The target is 6,7-dimethyl-8-ribityllumazine synthase from the Terrabacteria group.

Target sequence: MTTFNGKINGNGLKIGIAVARFNAFVTQQLLTGAQESLVQHGVNETDIDVAWVPGAFEIPLTVQKMITTKRYDGVIALGAVIRGATAHFDYVCSGVTTGIATVSLATDTPIMFGVLTTDTIEQAMDRAGFKSGNKGADCAVSLLETLDVQRAILKADLA

Starting minibinder: HHETPEEKRAAREFREQAFDIMVEIVYSIVDGKSPEETNAIIARLKRLLAGYTPSSRASRAFVRRVKRFIAILEEEVRNGGKGFFLV

Co-folded model of the target and the binder:
Amino acid sequence: MTTFNGKINGNGLKIGIAVARFNAFVTQQLLTGAQESLVQHGVNETDIDVAWVPGAFEIPLTVQKMITTKRYDGVIALGAVIRGATAHFDYVCSGVTTGIATVSLATDTPIMFGVLTTDTIEQAMDRAGFKSGNKGADCAVSLLETLDVQRAILKADLA
Amino acid sequence: HHETPEEKRAAREFREQAFDIMVEIVYSIVDGKSPEETNAIIARLKRLLAGYTPSSRASRAFVRRVKRFIAILEEEVRNGGKGFFLV
Repeated sequence: MTTFNGKINGNGLKIGIAVARFNAFVTQQLLTGAQESLVQHGVNETDIDVAWVPGAFEIPLTVQKMITTKRYDGVIALGAVIRGATAHFDYVCSGVTTGIATVSLATDTPIMFGVLTTDTIEQAMDRAGFKSGNKGADCAVSLLETLDVQRAILKADLA
Repeated sequence: HHETPEEKRAAREFREQAFDIMVEIVYSIVDGKSPEETNAIIARLKRLLAGYTPSSRASRAFVRRVKRFIAILEEEVRNGGKGFFLV
């Protein structure tokens, strides 16, 4: 039995971040958390690129464009979608989730899903560093671990 | 310097009060209150900040996040709330 475990090591990695400006009071905090965590784990600040987009729905295509440049080892998607009175919330959340998963598989590139989908403003703020941690920081750690797991799989030449 | 029980309580009270005011500011904007009304709530948060001396690395980091929040909300008030939508 072979077990693949990833280390949280950002040395030499180039990371793309797509972040939605919509609900910036949340998403700016997610971005800061992601950036600080990446740097803390060895990614150079100059190797982190950030693309701001209007809303969460614009994230999947933007990430695809970033990945097409071949500059990034992995990508983090950051957004905050907070439920209002209509079904629009459900369509935005489904579209973003499906879009990011599709792009990740189509481009063979890890994309961390840091798009908060919450029923309340408080829930979003809770996860943006004001109470229950920072989802952006968690995405940074998860990305680095995932990249290292995938590297280990490929080096083992299991094909 | 290690935090005393009193300093830990003060930090928790600050975080809870700041969080409640920050939520109030966001709802003021979402509900379409005037810039004057929303800026008055922001001023309450600034007074809370001015009265608090953080006693730990975690509390200093929280204070920085609150300051960033204020900067973002002040810009949003100037923008008329266009960046805040419940969907």

All structures and binding effects described here are computed predictions, and none has been measured.

Q: With the starting design as the template, or running best, what does R65Y in binder helix 3 do?

A: It is predicted to be deleterious. Tyrosine rests against target Q29, giving up arginine's contacts with target G129 and F130. Binder M22 and F69 also lose touch with F130, which suggests that the bulky ring disturbs neighbouring packing.

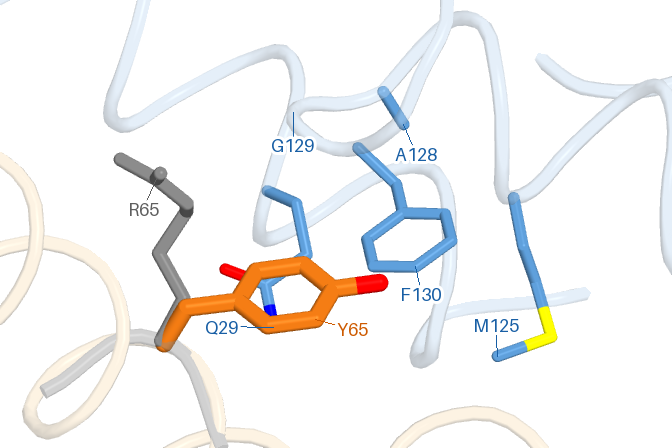
R65Y near target Q29, G129 and F130, with the old side chain gray, the new one orange and target residues blue. Dashes in these pictures mark polar contacts in a single prediction; the discussion ignores those that don't recur across predictions.

Q: How does F62Y, in the same helix, fare?

A: The swap is predicted to be neutral, so the template stays. The ring still meets target F130 and adds a hydrogen bond to its backbone, but binder R68 loses contact with target Q29, perhaps offsetting the gain.

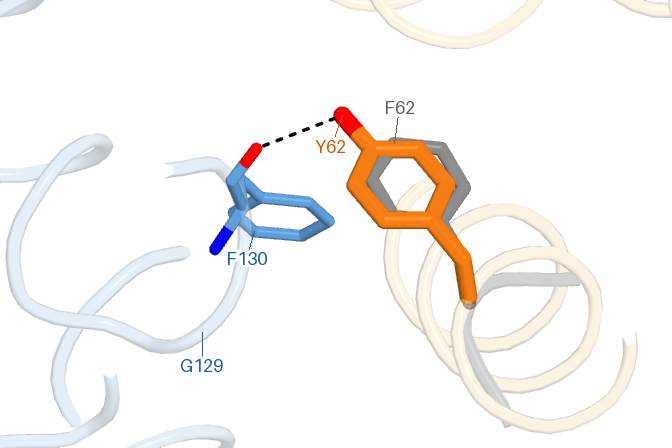
F62Y beside target G129 and F130.

Q: What happens with V26L, R65L, F69I and G83H together?

A: The set is predicted to be deleterious and is dropped. Binder L26 gains target M125, and H83 keeps the backbone bond to target N23. However, binder L65 cannot make arginine's hydrogen bond to target G129, and I69 trades target M125 for Q29. No swap can be blamed individually.

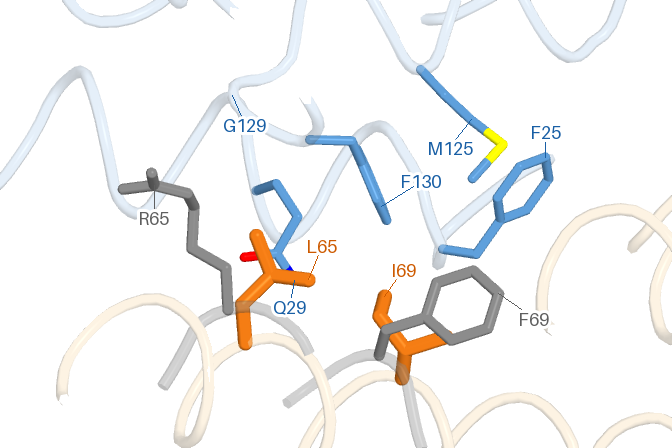
F69I and R65L among target F25, Q29, M125 and F130.

Q: What about Y27W, R65E, V66A and I72V?

A: This trial is also predicted to be deleterious. Binder W27, A66 and V72 keep their predecessors' contacts. Binder E65 loses the bond to target G129 and sits near target E36, so repulsion between like charges may contribute.

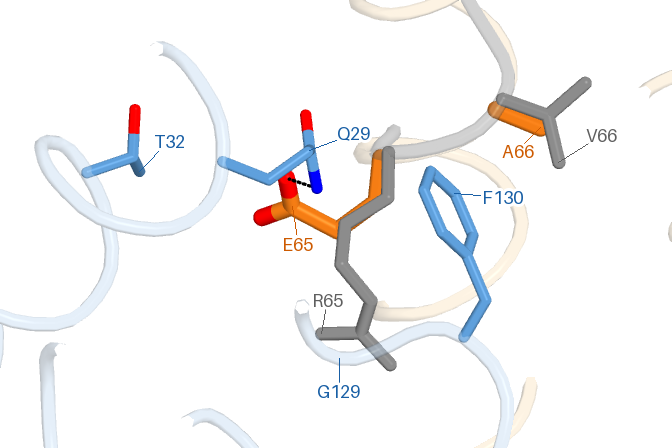
R65E and V66A near target Q29, T32, G129 and F130.

Q: How do F19R, V23A, R68L and I72M compare with the template?

A: Together they are predicted to be deleterious. In helix 1, binder F19 lies across target E122, M125 and F130. Arginine exchanges that packing for a salt bridge to target D126, close to the positive charge of target K131. Binder L68 also lacks the hydrogen bond to target Q29. These costs may outweigh new contacts from binder A23 and Y27 to target E122.

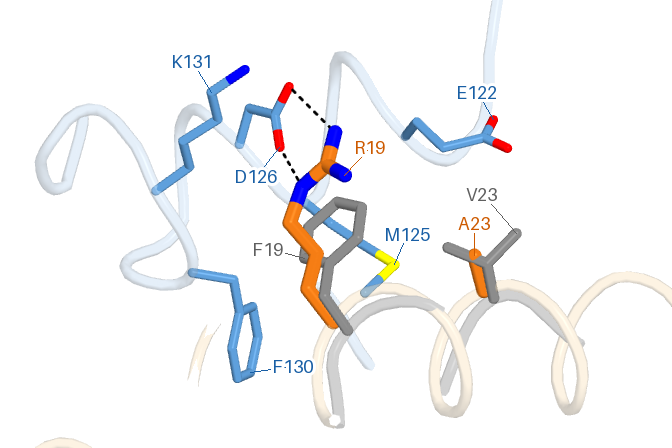
F19R and V23A near target E122, M125, D126 and K131.

Q: What does F85V do in the binder's C-terminal loop?

A: It is predicted to be beneficial and enters the template. Valine keeps the contact with target F22, and a backbone hydrogen bond to target N23 appears. The smaller side chain may let the loop settle closer.

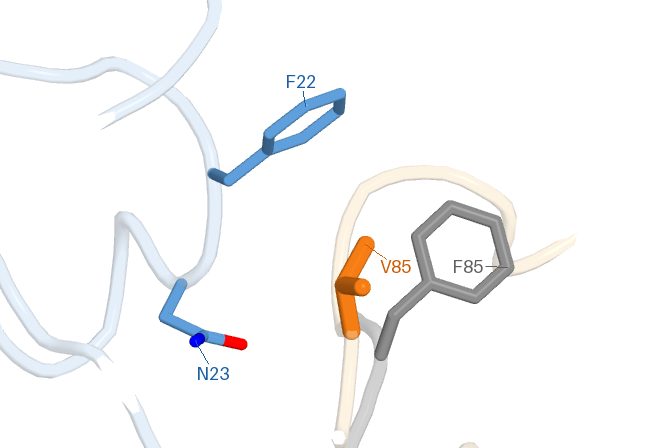
F85V beside target F22 and N23.

Q: What follows from M22R, F62Y, F84Y and L86M?

A: The predicted effect is deleterious, and the template stands. The binder shifts on the target. Its R22 bonds to the backbone of target F130 but leaves target M125, while its M86 loses leucine's hold on target I82 and I121. Lost hydrophobic packing is a plausible cause.

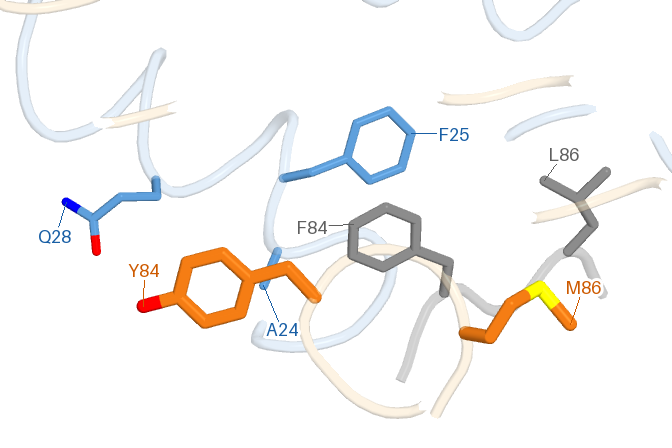
F84Y and L86M near target A24, F25 and Q28, with the old binder laid onto the new pose.

Q: How does R65A fare in helix 3?

A: It is predicted to be neutral and is not kept. Alanine loses the hydrogen bond to target G129 and only grazes target Q29 and F130, while binder F19 gains target K131. Arginine's contacts appear dispensable, which supports bulk as tyrosine's problem here.

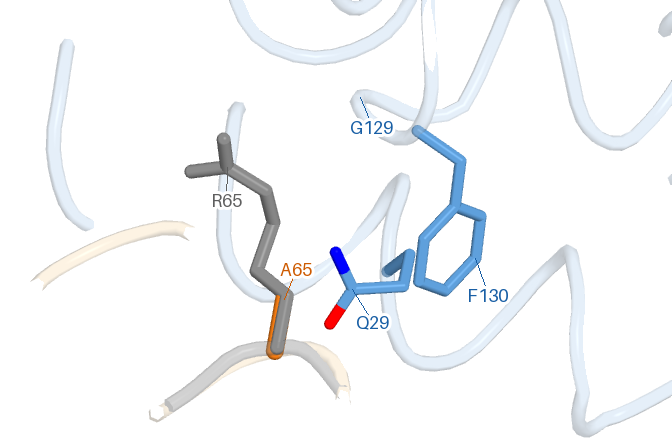
R65A near target Q29, G129 and F130.

Q: What do F19H, M22V, Y27H and V87I do together?

A: They are predicted to be strongly deleterious. Binder I87 adds target V81 and V92, but helix 1 loses packing: H19 no longer covers target E122 or M125, and H27 leaves target I121. Both histidines make hydrogen bonds, yet these smaller, more polar rings probably suit the surface poorly. Binder R65 and F69 lose packing too.

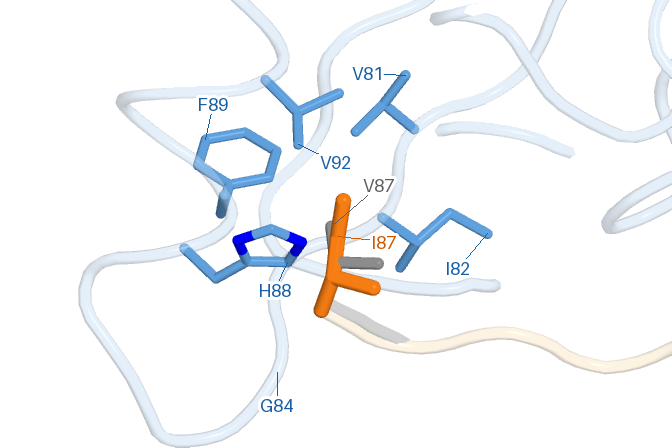
V87I among target V81, H88, F89 and V92.

Q: What does F62Y do on the template carrying V85?

A: Again the prediction is neutral, and the swap is set aside. Tyrosine adds its bond to the backbone of target F130, while binder M22 loses target M125. An extra hydrogen bond need not improve a design.

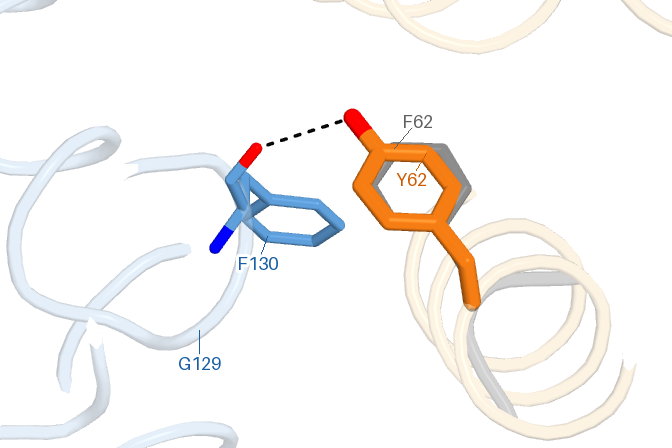
F62Y next to target G129 and F130.

Q: What about R15K, F19W, F62Y and R65A?

A: This combination is predicted to be beneficial, and all four swaps join the template. Binder W19 keeps phenylalanine's contacts with target E122, M125, D126 and F130 and extends to K131, which binder K15 just brushes. F62Y and R65A were each neutral alone, so the broader tryptophan ring is a plausible contributor, though no trial isolates it.

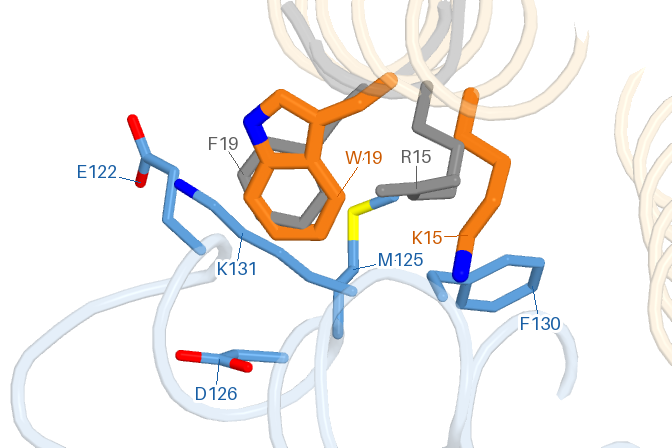
F19W and R15K near target E122, M125, D126, F130 and K131.

Q: How does F84M fare in the binder's loop?

A: A neutral effect is predicted, leaving the template unchanged. Methionine takes over the ring's contact with target F25, although neighbouring binder V85 and L86 lose their packing.

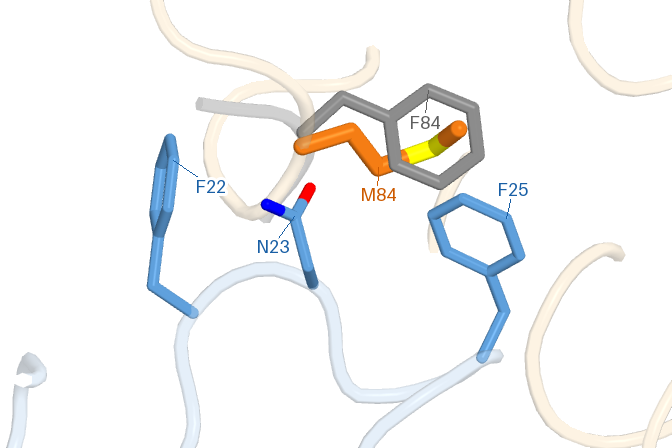
F84M near target F22, N23 and F25.

Q: What does V87M do at the binder's C-terminus?

A: It is predicted to be neutral and is left out. Methionine retains the backbone bonds to target I82 and F89 and still touches target H88 and F89. Reaching target V81 brings no evident advantage.

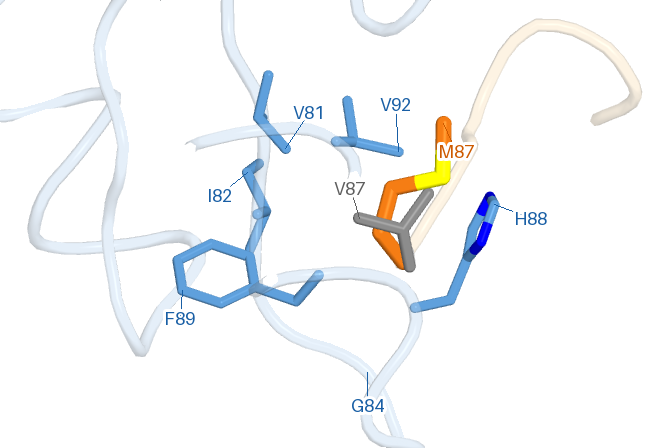
V87M among target V81, I82, H88 and F89.

Q: What happens with F84I in the loop?

A: This swap is predicted to be beneficial and is carried forward. Isoleucine touches target F25 just as phenylalanine does, so the contacts do not explain the gain. Unlike methionine, it preserves its neighbours' packing, and its branched shape may steady the loop.

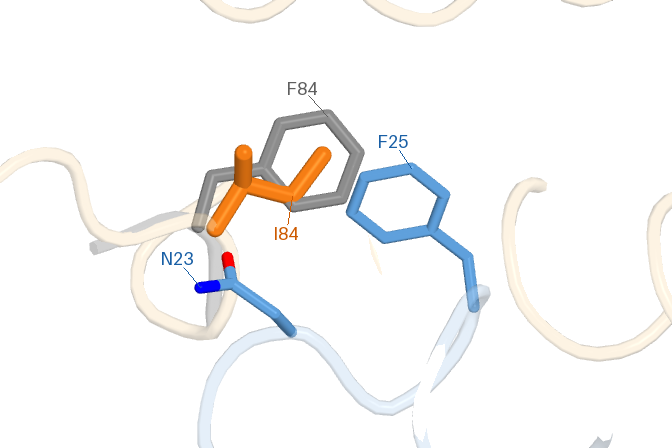
F84I beside target N23 and F25.

Q: How does V87E compare with this template?

A: The prediction is neutral, so valine stays. Glutamate keeps the backbone bond to target I82, hydrogen bonds to target H88, and trades packing against target F89 for V81 and V92. A position held through its backbone may tolerate varied side chains.

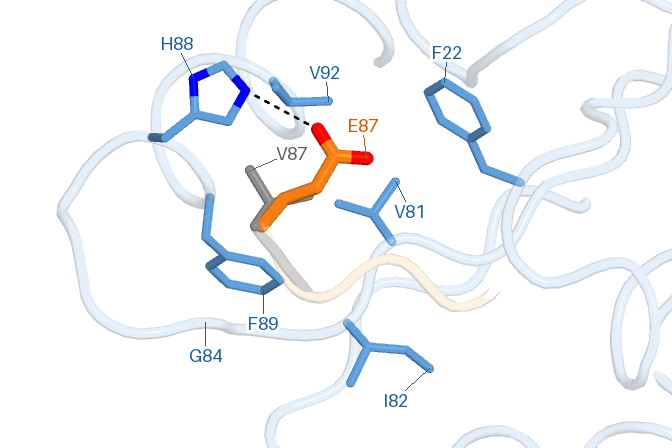
V87E among target V81, I82, H88 and V92.

Q: What comes of V26A, V30L, Y62T and V87R?

A: The set is predicted to be strongly deleterious and is discarded. Binder T62 loses tyrosine's packing and hydrogen bond with target F130, and binder L86 parts from target I121. Binder A26 still meets target F25 and I121 but offers less surface, and L30 only skims I121. Thinner hydrophobic packing may outweigh the new contacts of binder R87 with target F22 and V81.

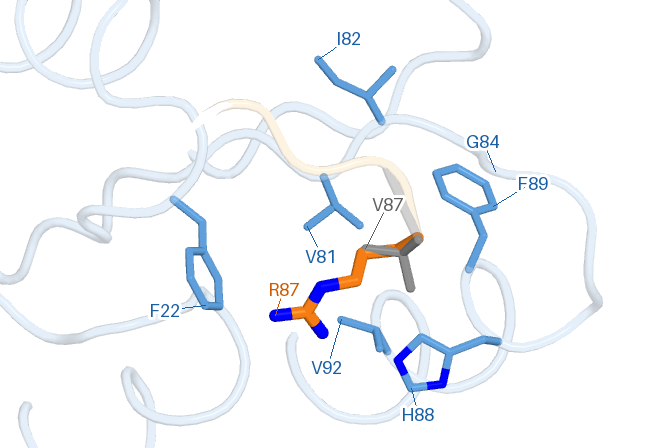
V87R among target F22, V81, H88 and F89.

Q: What does I72V do alone in helix 3?

A: It is predicted to be neutral, and isoleucine remains. Valine reaches the same target residues, A24, F25 and Q28, so the extra methyl group seems to matter little.

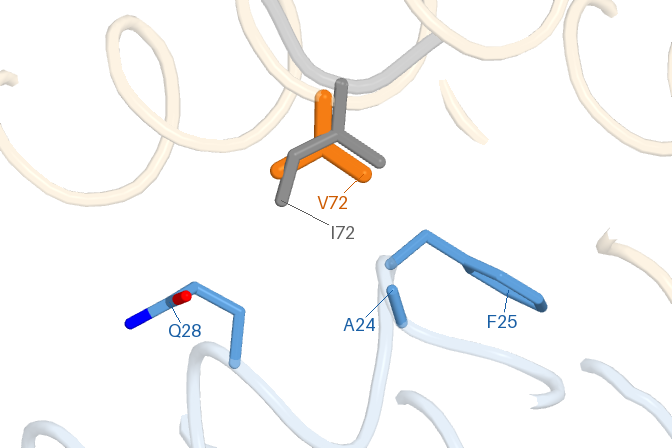
I72V beside target A24, F25 and Q28.

The best design overall carries R15K, F19W, F62Y, R65A, F84I and F85V. Together these swaps are predicted to be strongly beneficial relative to the start, and the interface is modelled with confidence.

Final sequence: HHETPEEKRAAREFKEQAWDIMVEIVYSIVDGKSPEETNAIIARLKRLLAGYTPSSRASRAYVRAVKRFIAILEEEVRNGGKGIVLV

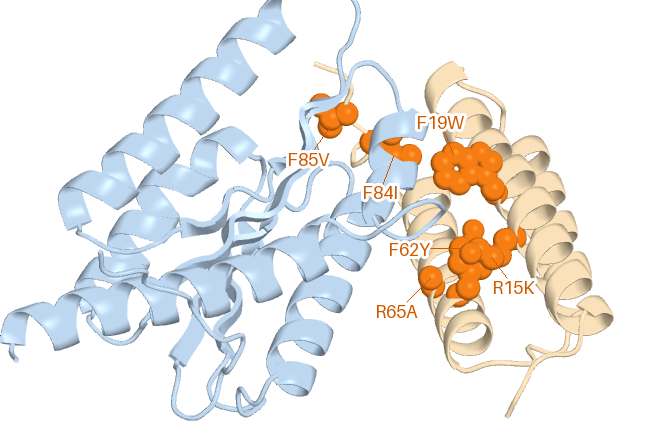
The final complex, with the target pale blue, the binder pale orange and side chains that differ from the start as orange spheres.

The predictions favor aromatic rings at binder positions 19, 27 and 62, covering target I121, E122, M125 and F130, with support from binder M22, V23 and V26. Target F25 is surrounded by hydrophobic binder residues V26, F69, I72, L73 and I84, while binder R68 hydrogen bonds to target Q29. In the binder's loop, they favor branched aliphatic side chains at 84 and 85, alongside L86 and backbone bonds to target N23 and I82.

Binder position 65 tolerates alanine, 72 valine, and 87 methionine or glutamate. The predictions argue against tyrosine at 65. Less certainly, since these swaps came in groups, they also disfavor glutamate at 65, charge at 19 or 22, and smaller polar replacements for the rings at 19, 27 and 62.